# Fitting a minibinder to a ferredoxin loop

A valine sits just beyond a pair of prolines in a surface loop of the target, a non-heme iron oxygenase ferredoxin subunit from Gammaproteobacteria. Around it lie an isoleucine, more prolines and several acidic residues. The binder that faces this loop is a helical protein of 91 residues.

Target sequence: MTEMAEEKTIKHTELESNSVTQFYLEDDTAVAIYNLGGEYFATSDVCTHGQAYLSEGDIRGDEIVCPFHEGSFDIRTGEPVDPPCVIPLERYEARVGEDGYIYIIVDE

Starting binder: PSEKVRELIREFAERYGLSEEQERRGVEQLGEERARGGLSEEVRERLLEKMRERKPDLYEMFEEFFSEKKSEMSEEERKEFINFIFLLAFQ

Modelled complex:
């Protein structure tokens, strides 16, 4: 049975358009937070092919490219795009609150 | 994966000469993919096209086997088997 909670992260203005940053949730899960032209997204930061951090990779259009083997994922959906990435990322809902902070919805 | 899919993977491996390690690793990774909710049909179709382009021999083996066995599988079992093939193709 799954309960949902929100975790407050960084201010949206701290993350430039077309960039990604790492954030650790309260349970030490590493997540990547993305800004794509003013829309915000979040996924697991750990690449499902190798154990690289995606936040250290490059954004290519709507994709995040893994720094180790150049596979990629769709930032909006977490789905793999370019092999060797073929296992989806965990995806989290993200929103900007009235206080300007990005909130990530997580399972408790 | 389901017992049916495990049996099909073993049969594929025997018919086309996969090593025990290739089979074992693919089954293990398939379990991880299921935990994350799987692939959409659009993504599955795109990866099949990339496999045909980059791994044509494997694609032919897959197509031969899948066409023979498709009617014995549920829709979910078909998806699982195809995902195993992707893991095999794109190590």
């Amino acid at each position: 049975m799954t309960e949902m909670a929100e975790e407050k992260t960084i201010k949206h203005t701290e993350l430039e358009s077309n960039s990604v940053t790492q954030f650790y949730l309260e349970d030490d899960t590493a997540v990547a937070i993305y800004n794509l032209g003013g829309e915000y997204f979040a996924t697991s930061d750990v690449c499902t092919h190798g154990q690289a951090y995606l936040s250290e990779g490059d954004i290519r259009g709507d994709e995040i490219v893994c720094p180790f083997h150049e596979g990629s994922f769709d930032i909006r959906t977490g789905e793999p795009v370019d092999p060797p990435c073929v296992i989806p990322l965990e995806r989290y809902e993200a929103r900007v609150g009235e206080d300007g902070y990005i909130y990530i919805i997580v399972d408790e | 994966p389901s017992e049916k899919v495990r049996e099909l993977i073993r049969e594929f491996a025997e018919r086309y000469g996969l090593s025990e390690e290739q089979e074992r690793r693919g089954v293990e990774q398939l379990g991880e993919e299921r935990a994350r909710g799987g692939l959409s049909e659009e993504v599955r179709e795109r990866l099949l096209e990339k496999m045909r382009e980059r791994k044509p021999d494997l694609y032919e083996m897959f197509e031969e086997f899948f066409s023979e066995k498709k009617s014995e599988m549920s829709e979910e079992e078909r998806k699982e088997f195809i995902n195993f093939i992707f893991l095999l193709a794109f190590q």

The valine is target V86, and binder residues L47, F86, L87 and F90 initially surround it. Nearby, binder E33 meets target I87, binder L39 lies against target P80 and P88, and binder K50 forms a salt bridge with target D82.

However plausible they seem, all structures and binding effects here are computed, not measured. Each trial alters the baseline, the best design so far, and substitutions always refer to the binder.

## Trial 1: V43H

V43H makes predicted binding far weaker. In the baseline, this helix 3 valine rests against target E79, whereas the histidine variant cannot be placed reliably on the target. A larger, more polar ring may not fit the space that valine occupies, and V43 stays.

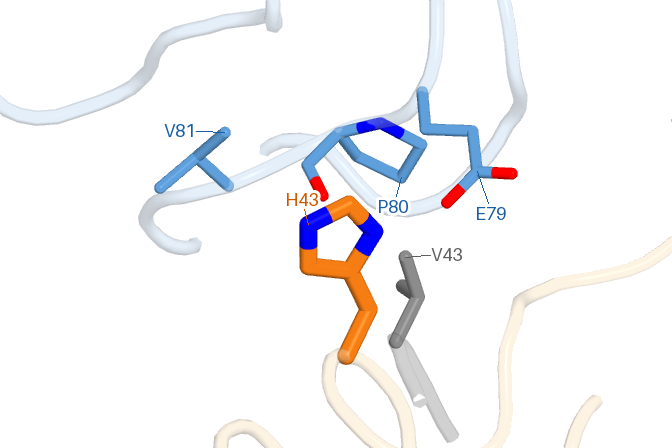
V43H is shown near target E79, P80 and V81, with the old side chain gray, the new one orange and target residues blue. Here and below, any dashes link polar atoms that lie close in one sampled model; the text follows the consensus of the predictions, so the two can differ.

## Trial 2: L87W

L87W is predicted to be harmful. The leucine, on helix 5, makes hydrophobic contact with target V86 and I87. Tryptophan is also hydrophobic but much bulkier, so crowding is a reasonable guess, although the variant yields no dependable complex to inspect. The leucine is retained.

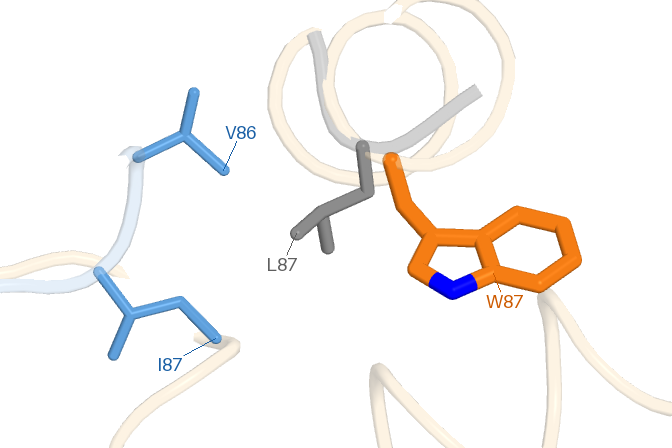
L87W is shown beside target V86 and I87.

## Trial 3: E28W and L47V

Together, E28W and L47V are far inferior by the score, and both are discarded. Binder E28 on helix 2 has no steady target contact, while L47 on helix 3 touches target P83 and V86. The variant's placement is uncertain. A shorter valine could leave a gap at the interface, but the new tryptophan may share the blame.

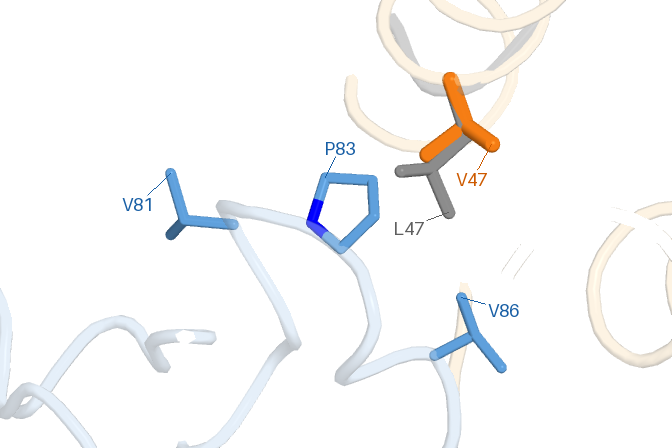
L47V is overlaid on the earlier design's pose, with target V81, P83 and V86.

## Trial 4: E42A and F86L

With E42A and F86L, predicted binding is stronger, and the pair enters the baseline. Position 42 on helix 3 has no lasting target contact before or after. On helix 5, the new leucine only grazes target V86, where phenylalanine packed against it.

The gains appear elsewhere: binder Q29 reaches target I87, binder R36 meets target P88, and binder F90 makes a backbone hydrogen bond to target H49. Binder S40 loses its backbone bond to target E79. The smaller side chains may let the binder settle differently, though neither substitution can be credited alone.

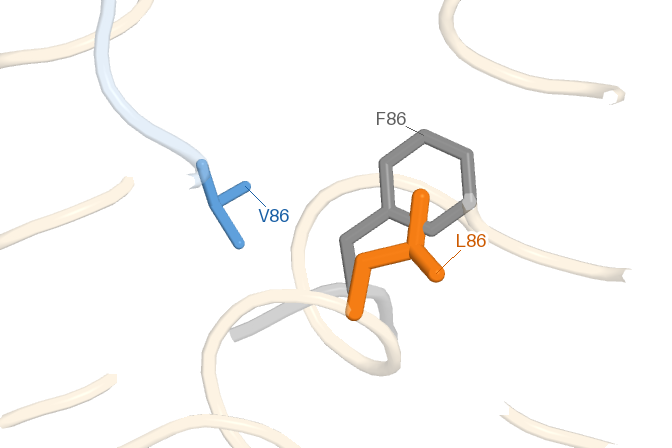
F86L is shown next to target V86.

## Trial 5: F90N

F90N is predicted to be very harmful, so F90 remains. Its ring extends from helix 5 over target P83, P84 and V86, and with asparagine no convincing bound arrangement emerges. Aromatic rings pack well against prolines, and a small polar amide probably cannot replace that broad surface.

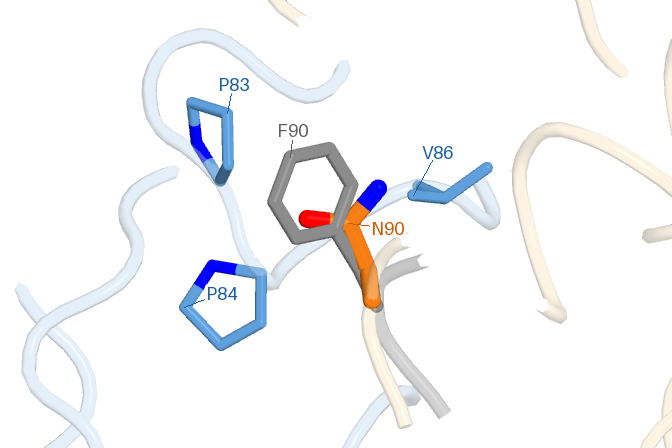
F90N is shown with target P83, P84 and V86.

## Trial 6: K79E

K79E is predicted to be harmless, leaving the score about the same. Neither lysine nor glutamate at this helix 5 position holds a contact with the target, which probably explains why even a charge reversal matters so little. The baseline keeps K79.

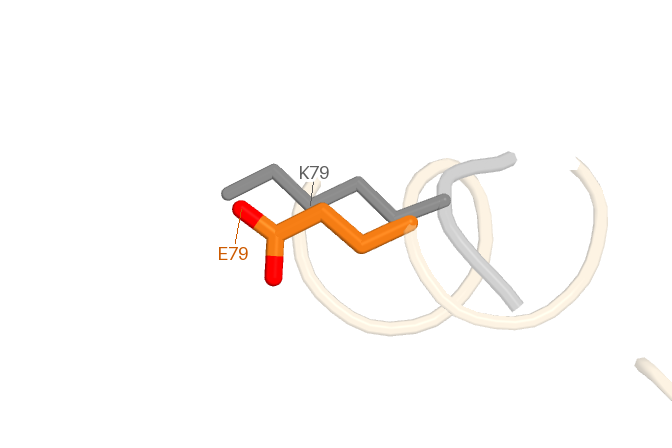
K79E is shown with no target residue close enough to draw.

## Trial 7: R36P

Predicted binding weakens with R36P, which is set aside. The helix 2 arginine lies against target P88 and hydrogen bonds to its backbone. Proline does neither, and binder Q29 and E33 also lose touch with target I87. Because proline lacks a backbone amide hydrogen, it may disturb the helix and spread the damage.

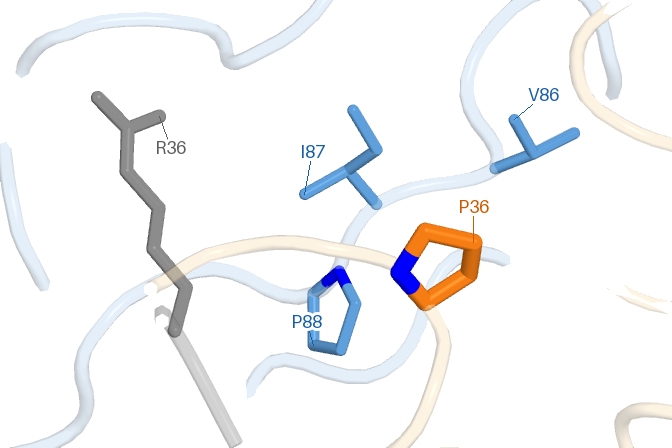
R36P is shown near target V86, I87 and P88, with the old binder overlaid on the new pose.

## Trial 8: L39N

L39N is superior by the score and joins the baseline. The leucine in this binder loop touches target P80 and P88. Asparagine keeps the first contact and trades the second for a hydrogen bond to the backbone of target V86. Binder R36 also gains contact with target I87, while binder R46 leaves target V81.

Loops often expose backbone groups with no internal partner, so a compact amide may suit this spot despite its nonpolar neighbours.

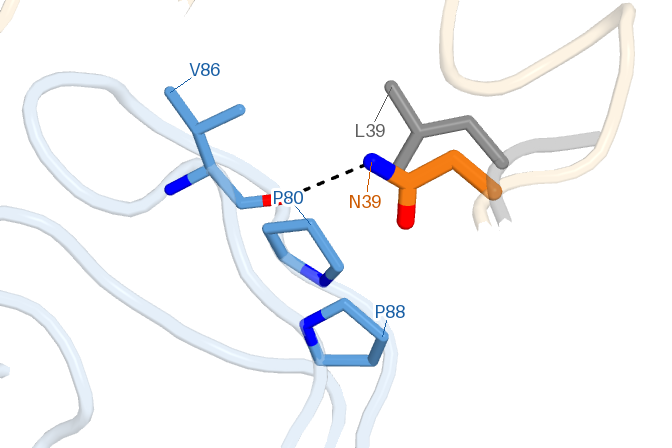
L39N is shown among target P80, V86 and P88.

## Trial 9: R46I and F90I

Combining R46I with F90I makes predicted binding far weaker, and neither is kept. Isoleucine cannot reproduce the side-chain hydrogen bond from R46, on helix 3, to the backbone of target P80. Nor does it offer the flat ring that binder F90 lays over target P83, P84 and V86. Either loss could matter, and the modelled complex is too uncertain to say more.

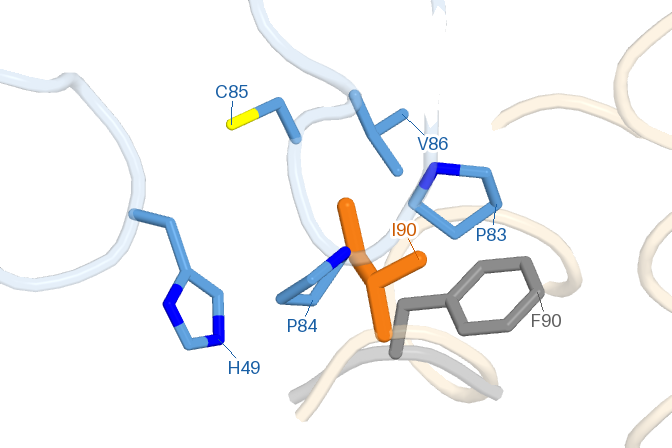
F90I is overlaid on the earlier design's pose, with target H49, P83, P84, C85 and V86.

## Trial 10: L86I and Q91R

The variant carrying L86I and Q91R is inferior by the score and is dropped. Isoleucine sits more fully against target V86 than leucine does, while the binder's last residue only brushes target H49 in either form. Meanwhile, binder R36 loses its hydrogen bond to the backbone of target P88. That loss may outweigh the added packing, but it cannot be assigned to one substitution.

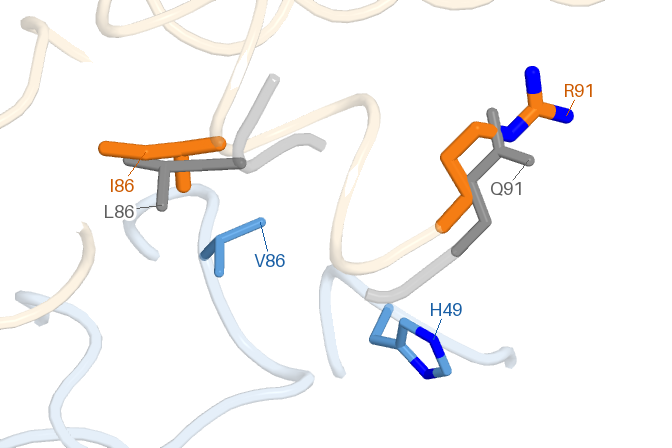
L86I and Q91R are shown with target H49 and V86.

## Trial 11: N39R

N39R is predicted to be strongly harmful, leaving N39 in place. Arginine preserves the hydrogen bond to the backbone of target V86 but leans on target P88 instead of P80. Binder R36 then loses its packing against target I87 and P88, suggesting that the two long, positive side chains compete for the same patch.

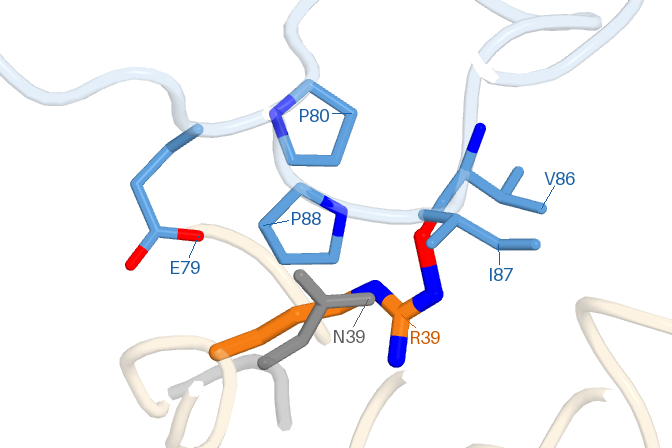
N39R is shown with target E79, P80, V86, I87 and P88.

## Trial 12: R46Y

R46Y gives weaker predicted binding and is not adopted. Arginine bonds to the backbone of target P80, whereas tyrosine bonds to the backbone of target V81 and rests against that residue. The exchange appears costly elsewhere: binder K50 loses its salt bridge with target D82, and binder R36 its hydrogen bond to target P88.

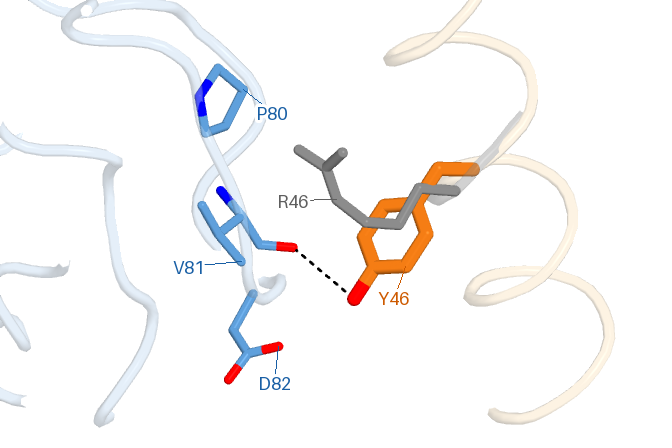
R46Y is shown beside target P80, V81 and D82.

## Trial 13: E33A and L87A

The pair E33A and L87A is predicted to be harmful, and the baseline stands. E33 on helix 2 contacts target I87, and L87 on helix 5 covers target V86 and I87, but the alanines scarcely reach the surface. Binder R36 shifts from target I87 to L89, and binder S40 gains a hydrogen bond to target E79. These additions apparently fail to repay the lost packing, though the cost of each substitution is unknown.

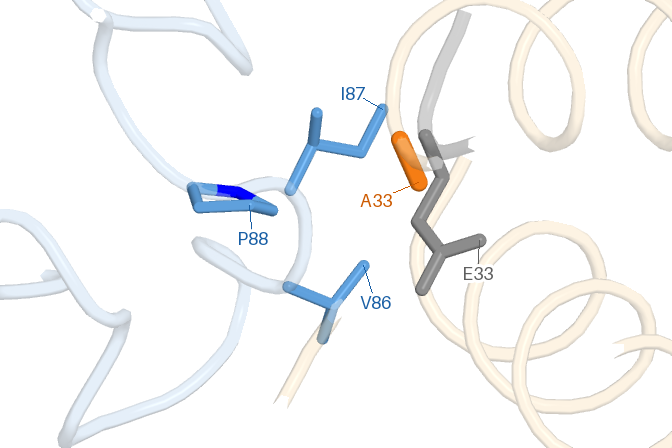
E33A is shown near target V86, I87 and P88.

## Trial 14: R36M

By the score, R36M is inferior, so arginine stays. Methionine lies against target V86 and I87 but gives up both the packing and the backbone hydrogen bond at target P88. Binder N39 picks up contact with that proline, while binder L87 loses target V86. A flexible hydrophobic chain seems to replace only part of what arginine supplies.

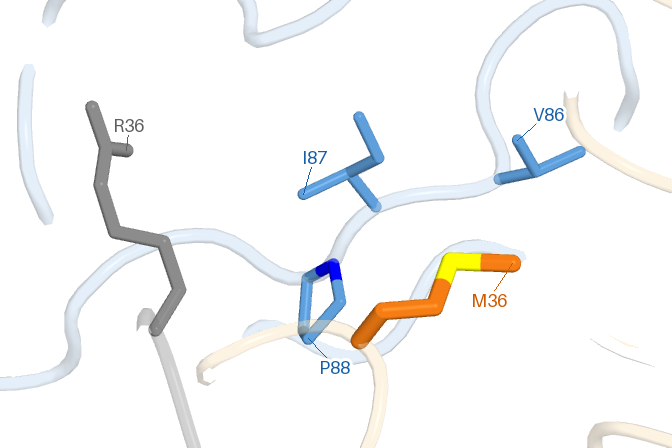
R36M is shown with target V86, I87 and P88, the old binder being overlaid on the new pose.

## Trial 15: G38K and N39H

Predicted binding is much weaker with G38K and N39H, and both are rejected. The loop glycine lightly touches target P88, whereas lysine finds no steady partner. Histidine keeps the bond to the backbone of target V86 and contacts target P80, V86 and P88, yet binder R36 loses its packing on that last proline. As with N39R, a larger residue may displace its neighbour, although removing glycine could also contribute.

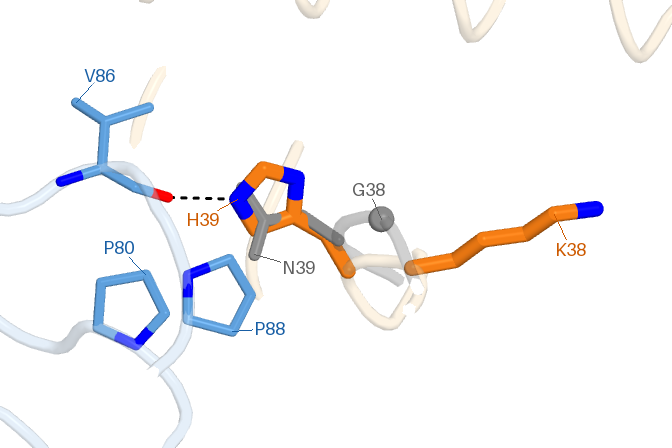
N39H and G38K are shown with target P80, V86 and P88.

## Trial 16: G38F

G38F is predicted to be harmful, and glycine is retained. Phenylalanine makes no persistent target contact, and binder R36 loses both its packing and its hydrogen bond at target P88. Glycine permits backbone angles that other residues disfavour. Since both replacements tried here accompany a disturbed R36, it may shape the turn that positions this arginine.

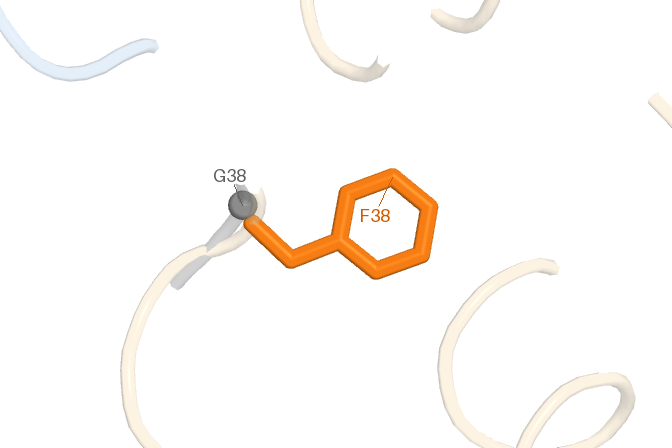
G38F is shown with no target residue near enough to draw.

## Trial 17: R36Y

R36Y weakens predicted binding and is not carried forward. Tyrosine rests against target E90, abandoning the arginine's contacts with target I87 and P88, while binder R46 regains target V81. Proline, methionine and tyrosine all forfeit the packing and hydrogen bond at target P88, which points to that combination as arginine's advantage.

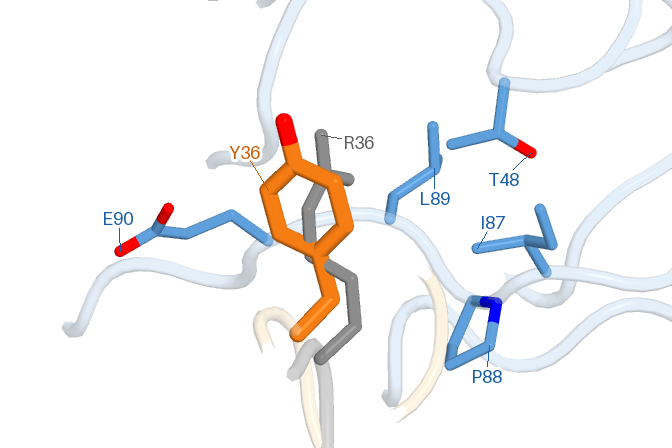
R36Y is shown with target T48, I87, P88, L89 and E90.

## Trial 18: E32D

E32D is inferior by the score, so E32 remains. This helix 2 glutamate lies against target I87, which the shorter aspartate hardly reaches. Binder R36 loses its hold on target I87 and P88. Binder R34 takes over the packing and backbone bond at that proline and adds a salt bridge to target E90. Removing one methylene group thus appears to favour a different, less effective arrangement.

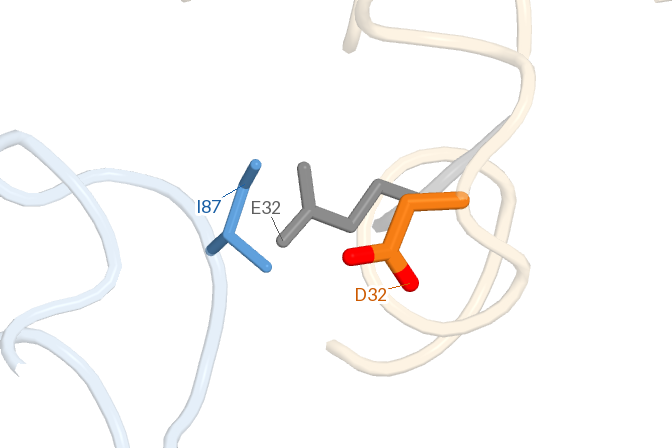
E32D is shown next to target I87.

## Trial 19: E33L

E33L is predicted to be helpful and becomes part of the baseline. Glutamate touches only target I87, whereas leucine spans target I87 and P88, with no contacts changing elsewhere. A branched hydrocarbon probably suits this nonpolar patch because it covers more of it without bringing a charge close. The poor reach of alanine in trial 13 fits that reading.

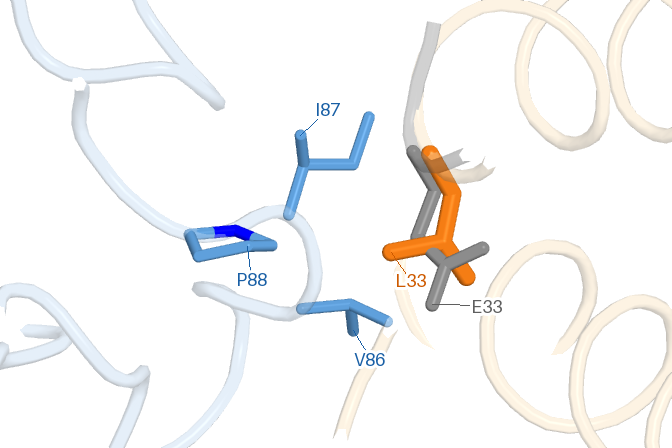
E33L is shown beside target V86, I87 and P88.

## What this target wants from a binder

The best design comes from trial 19 and carries E33L, L39N, E42A and F86L. Its predicted binding is far stronger than that of the starting binder, and its interface is modelled with confidence.

Final binder: PSEKVRELIREFAERYGLSEEQERRGVEQLGELRARGGNSEAVRERLLEKMRERKPDLYEMFEEFFSEKKSEMSEEERKEFINFILLLAFQ

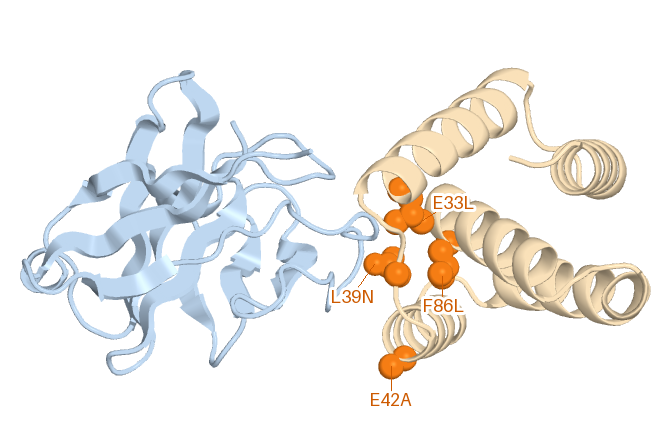
The final complex shows the target in pale blue and the binder in pale orange, with side chains that differ from the start as orange spheres.

The predictions favor a closely fitted hydrophobic cover over the target's proline-rich loop. An aromatic ring at binder position 90 spans target P83, P84 and V86. Leucines at binder positions 47, 87 and 33 cover target P83, V86, I87 and P88 between them, and a compact valine at binder position 43 fits against target E79 and P80.

They also favor polar side chains that reach the loop's backbone. Binder R36, N39, R46 and R54 bond to the main chain at target P88, V86, P80 and P83, respectively. Binder K50 pairs with target D82, and binder F90 and Q91 make backbone hydrogen bonds to target H49. The roles of binder K50 and R54 rest on modelled contacts alone, since neither is varied.

On the binder, the predictions argue against bulkier residues at positions 39, 43 and 87, losing the ring at 90, shortening E32, or replacing R36, G38 or R46. Above all, they favor new contacts that leave the reach of binder R36 to target P88 intact.